A tryptophan on a β-strand marks this site on brain-specific angiogenesis inhibitor 1-associated protein 2-like protein 1, with a second tryptophan nearby and largely polar loops around them. The binder is an antibody Fv, numbered sequentially along each chain. All structures and binding outcomes here are computed, not measured.

Target sequence: GSHMKKQKVKTIFPHTAGSNKTLLSFAQGDVITLLIPEEKDGWLYGEHDVSKARGWFPSSYTKLLEE

Starting design: VH: EVQLVESGGGLVQPGGSLRLSCAASGYTFTDYDINWVRQAPGKGLEWVGWIDPENGETTYAADFKRRFTFSLDTSKSTAYLQMNSLRAEDTAVYYCAKELPSESVPGIWLDVWGQGTLVTVSS VL: DIQMTQSPSSLSASVGDRVTITCSASQDIYKFLNWYQQKPGKAPKVLIYFASHLESGVPSRFSGSGSGTDFTLTISSLQPEDFATYYCQQAWDAPYTFGQGTKVEIK

Predicted starting complex, target first:
């Protein structure tokens, strides 16, 4: 049987969380592993592949990585 | 049961100092930020700032930055607000409140508040 | 700082009325907007978070809507226990400012 893979996105703009600690910061070109299956009101939740930080980010700042 | 209890309010002269306590119980103290909010008599809510009990990080609203200092005693699950150079306009009920981030949507709010402690700055 | 402006500052209504309170932000805060209820002599209590999500235990007659800069709290059928002051708070960027409040009085 197949095992479901976690989807990844690549950032196409930088995002700085500022003071809101629930948000994920990233530079352009970073890779984020999605930790939820679907976006919520235009937001995704994921883990940064390098820093391992987790947080919410705008889906519009990213694109799905092709497998 | 999650509870926050403020104490340390009272009457103080202008120019004086006072330290408020916020004792937390019923949850893991280091998991959530503590916010301080005040309310002058008959007025609205004013955000003072927050402290992260995990790493000691703080943010203050600009008006309080030089006169108010947040601190912690994690062994007592207690946050403190040190107020210096107090003025009559600092007269207010001071609340501490626990932040809660949502797990299902992006959102953060103050889910548990203490009862408040009154600070009166008067000659 | 992000300024939050509530309207009206006060209102009187009868039990059973539909009540609407608005909150406007000085800049885009997306949906990072909370609503609190405060009864006289008590600490505030959260009603709505992320613009439209009802906190556990809050009656379904309360609802929130809006995004961007304009937000609304609605009480579909006002009850005597809803006599209180209501505050919005933005949670987008510190300082996490509150609106000035809306006092709701029961006729």
């Amino acid at each position: 049987g197949s095992h479901m893979k976690k989807q990844k996105v690549k950032t196409i703009f930088p995002h700085t969380a500022g003071s809101n600690k629930t948000l994920l910061s990233f530079a352009q070109g970073d890779v984020i592993t999605l930790l939820i299956p679907e976006e919520k009101d235009g937001w995704l939740y994921g883990e940064h592949d390098v820093s391992k930080a987790r947080g919410w980010f705008p889906s519009s700042y990213t694109k799905l990585l092709e497998e | 049961e999650v509870q926050l209890v403020e104490s340390g309010g009272g009457l103080v002269q202008p120019g004086g100092s006072l330290r408020l306590s916020c004792a937390a119980s019923g949850y893991t103290f280091t998991d959530y930020d503590i916010n301080w909010v005040r309310q002058a008599p008959g007025k609205g809510l004013e955000w003072v700032g927050w402290i992260d009990p995990e790493n000691g990080e703080t943010t203050y609203a600009a008006d309080f930055k030089r006169r108010f200092t947040f601190s912690l005693d994690t062994s007592k699950s207690t946050a403190y607000l040190q107020m210096n150079s107090l003025r009559a306009e600092d007269t207010a009920v001071y609340y501490c409140a626990k932040e809660l981030p949502s797990e299902s949507v992006p959102g953060i709010w103050l889910d548990v508040w203490g009862q408040g402690t009154l600070v009166t700055v008067s000659s | 700082d992000i300024q939050m402006t509530q309207s009206p500052s006060s209102l009187s209504a009868s039990v059973g009325d539909r009540v609407t309170i608005t909150c406007s932000a000085s800049q885009d805060i997306y949906k990072f907007l909370n609503w609190y209820q405060q009864k006289p002599g008590k600490a505030p209590k959260v009603l709505i978070y992320f613009a439209s999500h009802l906190e556990s235990g809050v009656p379904s007659r309360f609802s929130g809507s809006g995004s961007g800069t304009d937000f609304t709290l609605t009480i579909s059928s006002l009850q005597p226990e809803d006599f209180a002051t209501y505050y919005c708070q933005q949670a987008w960027d510190a300082p996490y400012t509150f609106g000035q409040g809306t006092k709701v009085e029961i006729k």

At the outset, the light chain lies against target W43, D41 and the loop around S19, while the heavy chain meets K21, T22, W43 and W56. Each round alters the working design, the best so far, and is compared with it.

## Round 1: heavy-chain P106Y

Heavy-chain P106, in CDR-H3, rests against target W43 and W56. What happens with tyrosine in its place?

Prediction: Predicted affinity decreases sharply, and the working design stands. No reliable pose emerges, perhaps because the large ring cannot fit beside the tryptophans.

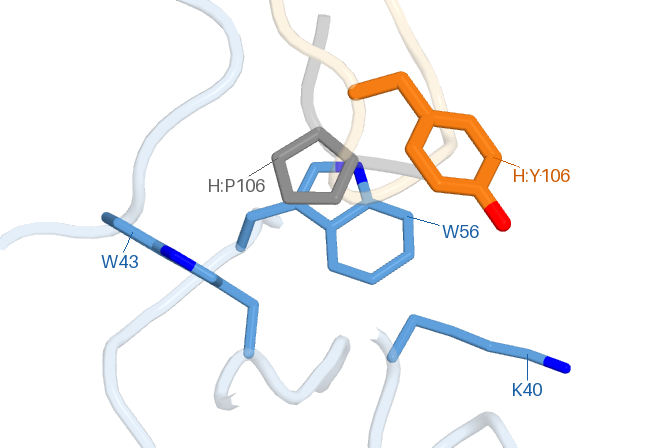
Heavy-chain P106Y, overlaid on the earlier pose near target K40, W43 and W56, with the old side chain gray, the new one orange and target residues blue. The close-ups each come from a single predicted structure, whose polar contacts are dashed; the text follows the consensus of the predictions, so the two can differ.

## Round 2: heavy-chain D52E

Heavy-chain D52, in CDR-H2, forms a salt bridge with target K21. How does the longer glutamate compare?

Prediction: Predicted affinity is essentially unchanged, and D52 stays. E52 only grazes K21, suggesting that this salt bridge is dispensable, at least while the negative charge remains.

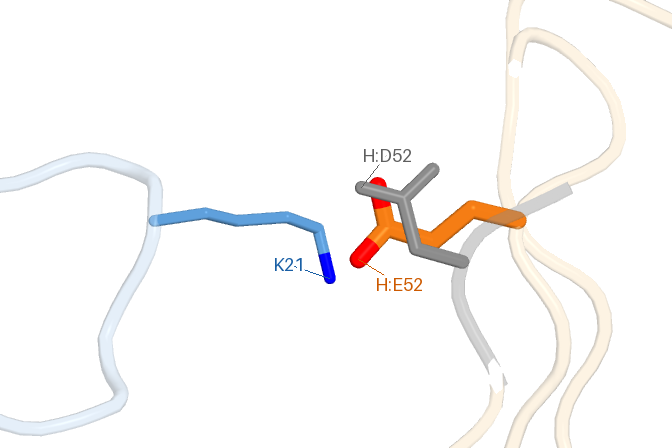
Heavy-chain D52E beside target K21.

## Round 3: light-chain F32A

Light-chain F32, in CDR-L1, lies against target L23 and W43. What does alanine do here?

Prediction: The variant is predicted to bind far more weakly and is dropped. Its pose is uncertain, but a methyl group probably leaves this hydrophobic patch poorly covered.

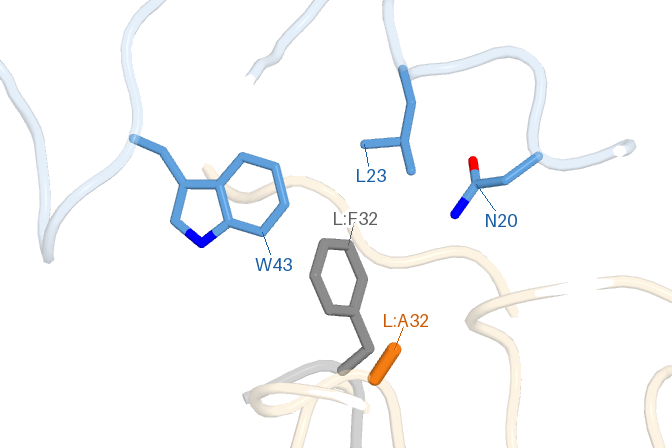
Light-chain F32A with target N20, L23 and W43.

## Round 4: light-chain A94T

Light-chain A94, in CDR-L3, hydrogen-bonds to target S19 through its backbone. How does threonine fare?

Prediction: Predicted affinity increases greatly, and A94T enters the working design. T94 keeps the backbone bond and adds a side-chain hydrogen bond to S19, so its hydroxyl probably accounts for the gain.

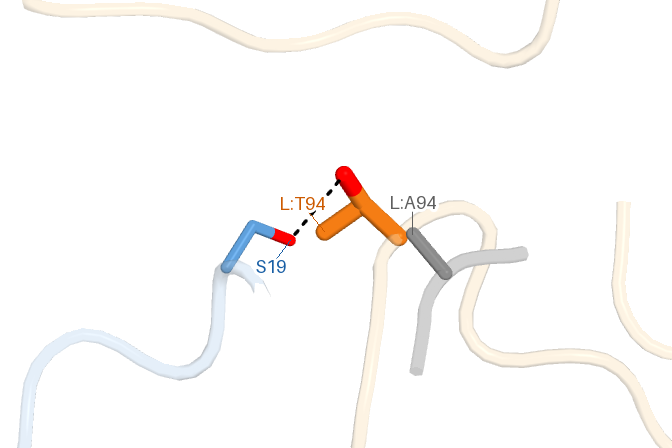
Light-chain A94T beside target S19.

## Round 5: light-chain T94Y

Light-chain T94 bonds to target S19 through both backbone and side chain. What follows from a replacement with tyrosine?

Prediction: Tyrosine outperforms threonine in silico and is carried forward. Y94 retains the backbone bond, lies along S19 and N20, and hydrogen-bonds to the backbone of K21. That extra reach appears to outweigh losing the side-chain bond to S19 and heavy-chain I108's contact with N20.

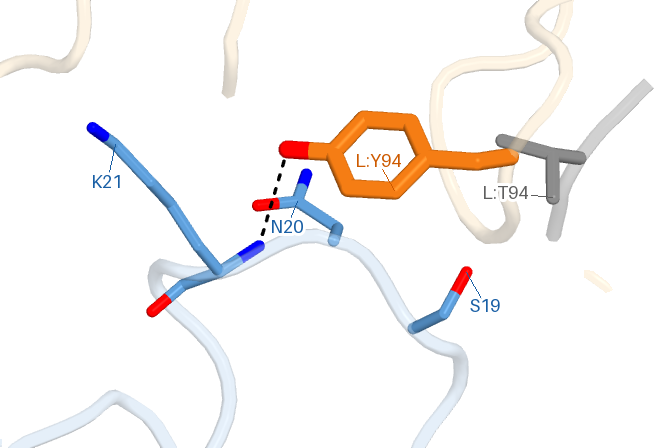
Light-chain T94Y with target S19, N20 and K21.

## Round 6: heavy-chain P106A

Heavy-chain P106 still contacts target W43 and W56. What is the effect of alanine?

Prediction: Predicted affinity decreases steeply, so proline remains. A106 reaches W56 but not W43, and is probably too small. Light-chain Y96 gains contact with N20, but hydrogen bonds vanish between light-chain Y30 and target Y61, and between the backbones of light-chain W92 and target N20.

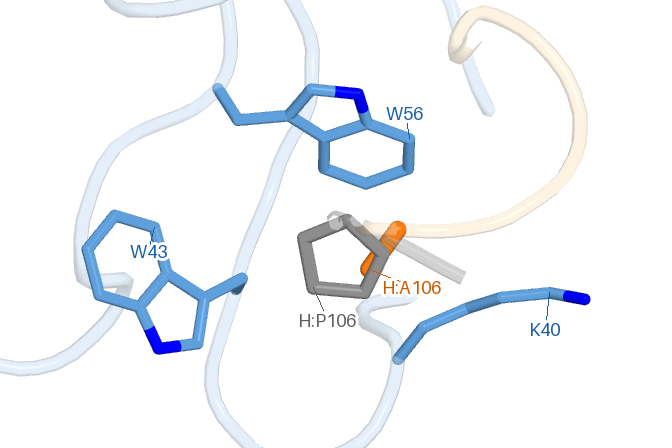
Heavy-chain P106A with target K40, W43 and W56.

## Round 7: light-chain Y94F

Light-chain Y94 touches target S19 and N20 and bonds to the K21 backbone. How does phenylalanine, lacking the hydroxyl, compare?

Prediction: It underperforms badly in silico, and Y94 is kept. F94 holds on to S19 but loses the K21 bond and the N20 packing. The hydroxyl likely anchors the ring against this polar loop.

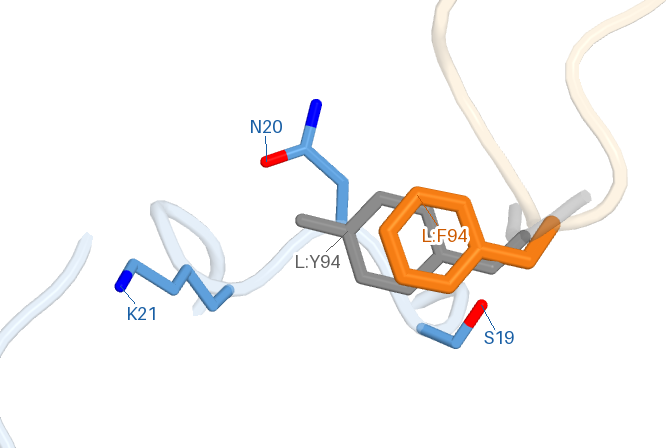
Light-chain Y94F with target S19, N20 and K21.

## Round 8: light-chain Y30G and Y96W

Light-chain Y30, in CDR-L1, leans on target W43 and bonds to Y61, while light-chain Y96, in CDR-L3, now just brushes N20. What do glycine at 30 and tryptophan at 96 do together?

Prediction: The pair is predicted to bind much more weakly and is discarded. No dependable pose is found. Losing the Y30 ring or crowding position 96 could be responsible; the effects cannot be separated.

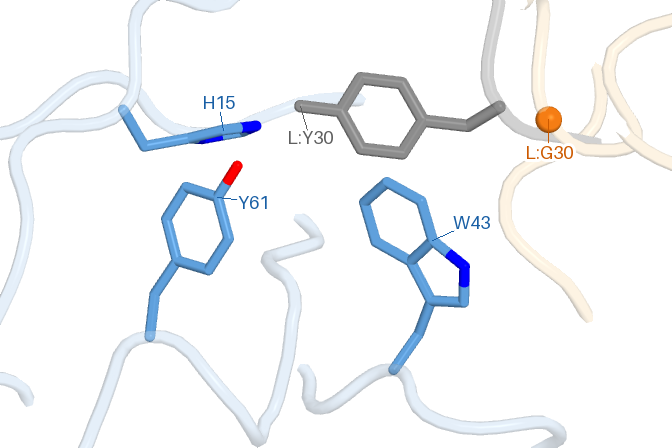
Light-chain Y30G with target H15, W43 and Y61.

## Round 9: light-chain F50N

Light-chain F50, in CDR-L2, sits against target D41. How does the polar asparagine fare beside this acid?

Prediction: A large decrease in predicted affinity leaves F50 in place. The model cannot settle on a pose. The broad ring may supply packing that a small amide cannot.

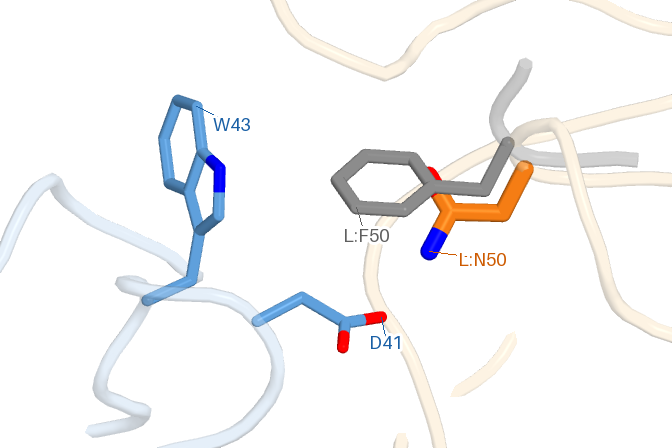
Light-chain F50N near target D41 and W43.

## Round 10: heavy-chain P106L

What happens when heavy-chain P106, against target W43 and W56, becomes leucine?

Prediction: The two perform about equally in silico, and proline is retained. L106 contacts both tryptophans and K40. Heavy-chain E103 gains packing with Y45 and a salt bridge to R54, heavy-chain I108 regains N20, and light-chain D93 loses G18, with no net benefit. Alongside the alanine and tyrosine results, this suggests a space suited to medium-sized nonpolar side chains.

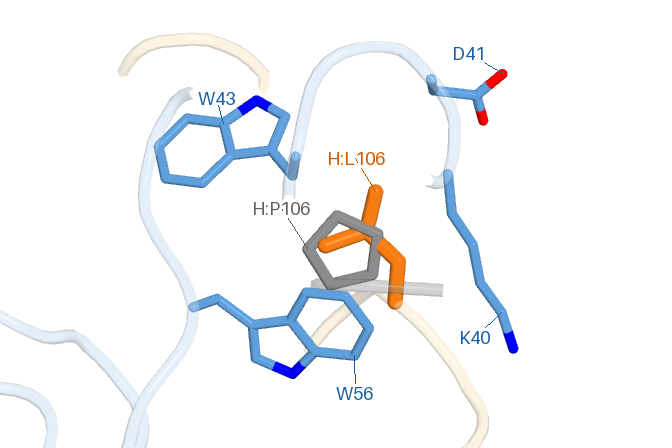
Heavy-chain P106L with target K40, D41, W43 and W56.

## Round 11: light-chain Y96H

Light-chain Y96 makes only glancing contact with target N20. What does histidine change?

Prediction: Predicted affinity decreases greatly, and the replacement is rejected. H96 has no lasting target contact, and hydrogen bonds disappear from light-chain Y30 to Y61, H53 to D41 and W92 to N20. Tyrosine may support the surrounding binder loops, since its direct contact explains little.

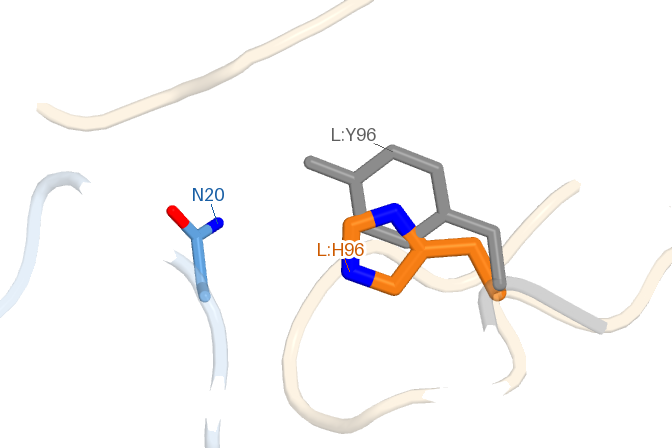
Light-chain Y96H near target N20.

## Round 12: heavy-chain D52Y

Heavy-chain D52 pairs with the positive charge of target K21. How does tyrosine do here?

Prediction: The variant is predicted to bind far more weakly, so D52 stays. Y52 scarcely meets K21. Glutamate also gave up the salt bridge without penalty, so the likelier cause is the added bulk or the missing charge.

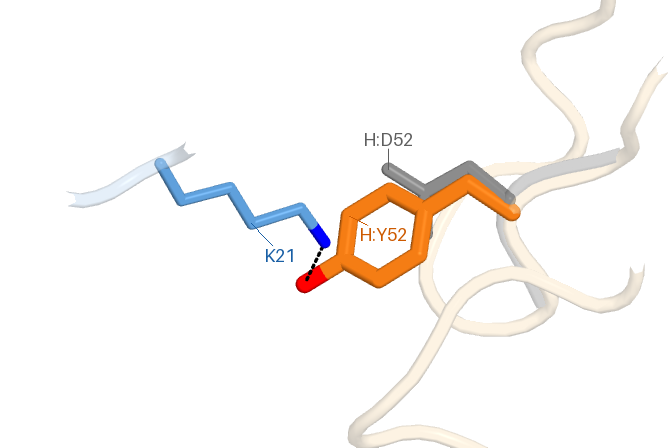
Heavy-chain D52Y beside target K21, with the old binder overlaid on the new pose.

## Round 13: heavy-chain D33N and light-chain F50H

Heavy-chain D33, in CDR-H1, forms a salt bridge with target K21, and light-chain F50 rests on D41. What results from asparagine at 33 with histidine at 50?

Prediction: The combination underperforms heavily in silico and is set aside. Without a trustworthy pose, the neutralized acid and the smaller, more polar ring both remain possible causes.

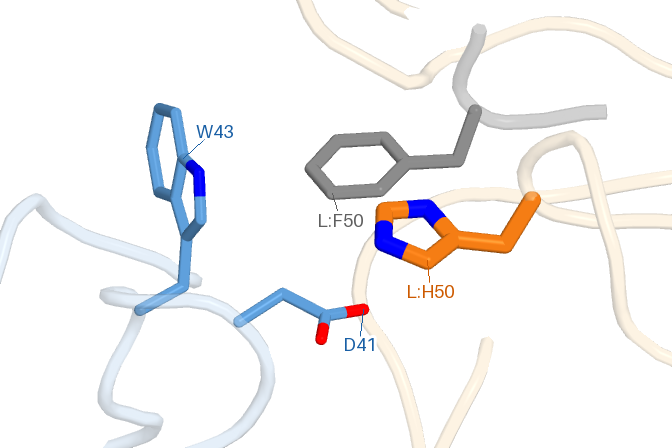
Light-chain F50H near target D41 and W43.

## Round 14: heavy-chain V105W and light-chain A91S

Heavy-chain V105, in CDR-H3, skims target D41 and W56, and light-chain A91, in CDR-L3, makes a backbone hydrogen bond to N20. How do tryptophan at 105 and serine at 91 fare together?

Prediction: The pair is predicted to bind more tightly, and both join the working design. W105 lies against K40 and D41 and bonds through its backbone to W56, while S91 keeps the N20 bond. Heavy-chain P106 picks up K40, light-chain F50 reaches W43, and light-chain K31 forms a salt bridge with D41, though light-chain D93 loses G18. The indole's wider coverage is a plausible reason, but neither replacement is tested alone.

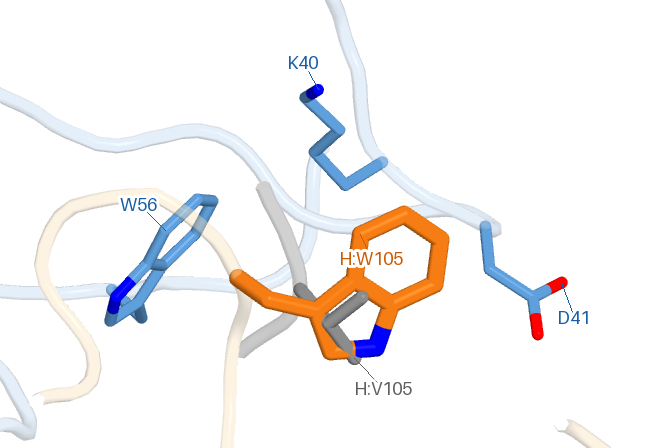
Heavy-chain V105W with target K40, D41 and W56.

## Round 15: heavy-chain S104T

Heavy-chain S104, in CDR-H3, lies at the fringe of target K40 and W56. What does threonine's extra methyl group do?

Prediction: Predicted affinity holds about steady, and S104 remains. T104 is just as peripheral, so the methyl apparently finds little to engage.

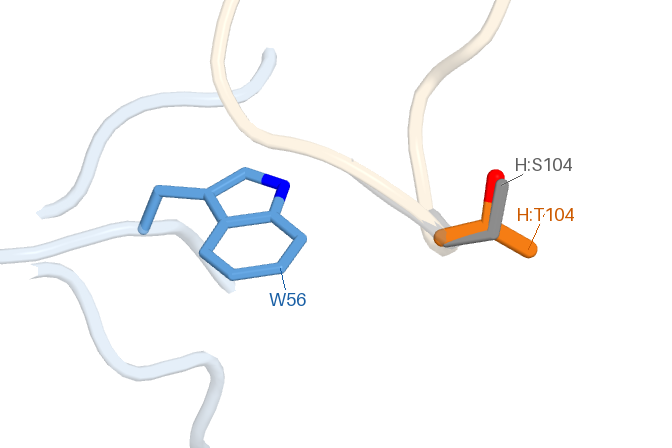
Heavy-chain S104T near target W56.

## Round 16: heavy-chain S102I and light-chain Y94S

Heavy-chain S102, in CDR-H3, hardly reaches target W56, while light-chain Y94 spans S19, N20 and K21. What comes of isoleucine at 102 with serine at 94?

Prediction: Predicted affinity decreases sharply, and neither is kept. I102 makes a backbone bond to W56 and, with heavy-chain I108, contacts T22, but S94 only brushes S19. Heavy-chain W105 loses its bond to W56, light-chain Y30 its bond to Y61, and light-chain K31 its salt bridge. Serine's hydroxyl may be poorly placed for this loop, although I102 could share the blame.

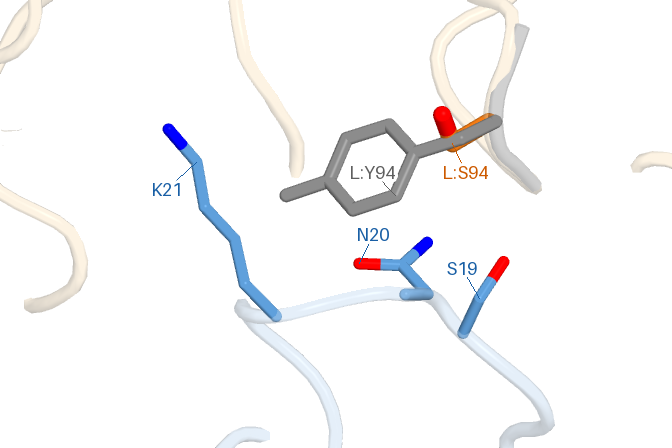
Light-chain Y94S with target S19, N20 and K21.

## What this target wants

The best design is that of round 14, carrying heavy-chain V105W and light-chain A91S and A94Y. It has a confidently modelled interface and is predicted to bind far more tightly than the starting design.

Final design: VH: EVQLVESGGGLVQPGGSLRLSCAASGYTFTDYDINWVRQAPGKGLEWVGWIDPENGETTYAADFKRRFTFSLDTSKSTAYLQMNSLRAEDTAVYYCAKELPSESWPGIWLDVWGQGTLVTVSS VL: DIQMTQSPSSLSASVGDRVTITCSASQDIYKFLNWYQQKPGKAPKVLIYFASHLESGVPSRFSGSGSGTDFTLTISSLQPEDFATYYCQQSWDYPYTFGQGTKVEIK

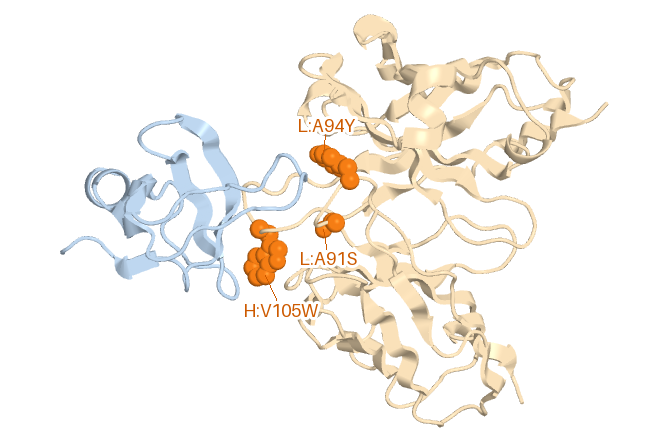
The final complex, with the target pale blue, the binder pale orange and side chains that differ from the start as orange spheres.

The predictions favor aromatic cover around target W43, supplied by light-chain Y30, F32, F50 and W92, with single replacements directly supporting F32 and F50. Heavy-chain 106 suits proline or leucine against W43 and W56. Next to it, W105 covers K40 and D41, favored in combination with light-chain S91.

At the S19–K21 loop, they favor a well-placed hydroxyl at light-chain 94, with tyrosine ahead of threonine, and keeping tyrosine at light-chain 96. Target K21 sits with acids at heavy-chain 33 and 52, the latter accepting aspartate or glutamate.

They argue against shrinking the light-chain aromatics, removing the hydroxyl at light-chain 94, placing alanine or tyrosine at heavy-chain 106, and exchanging the acid at heavy-chain 52 for a bulky neutral ring.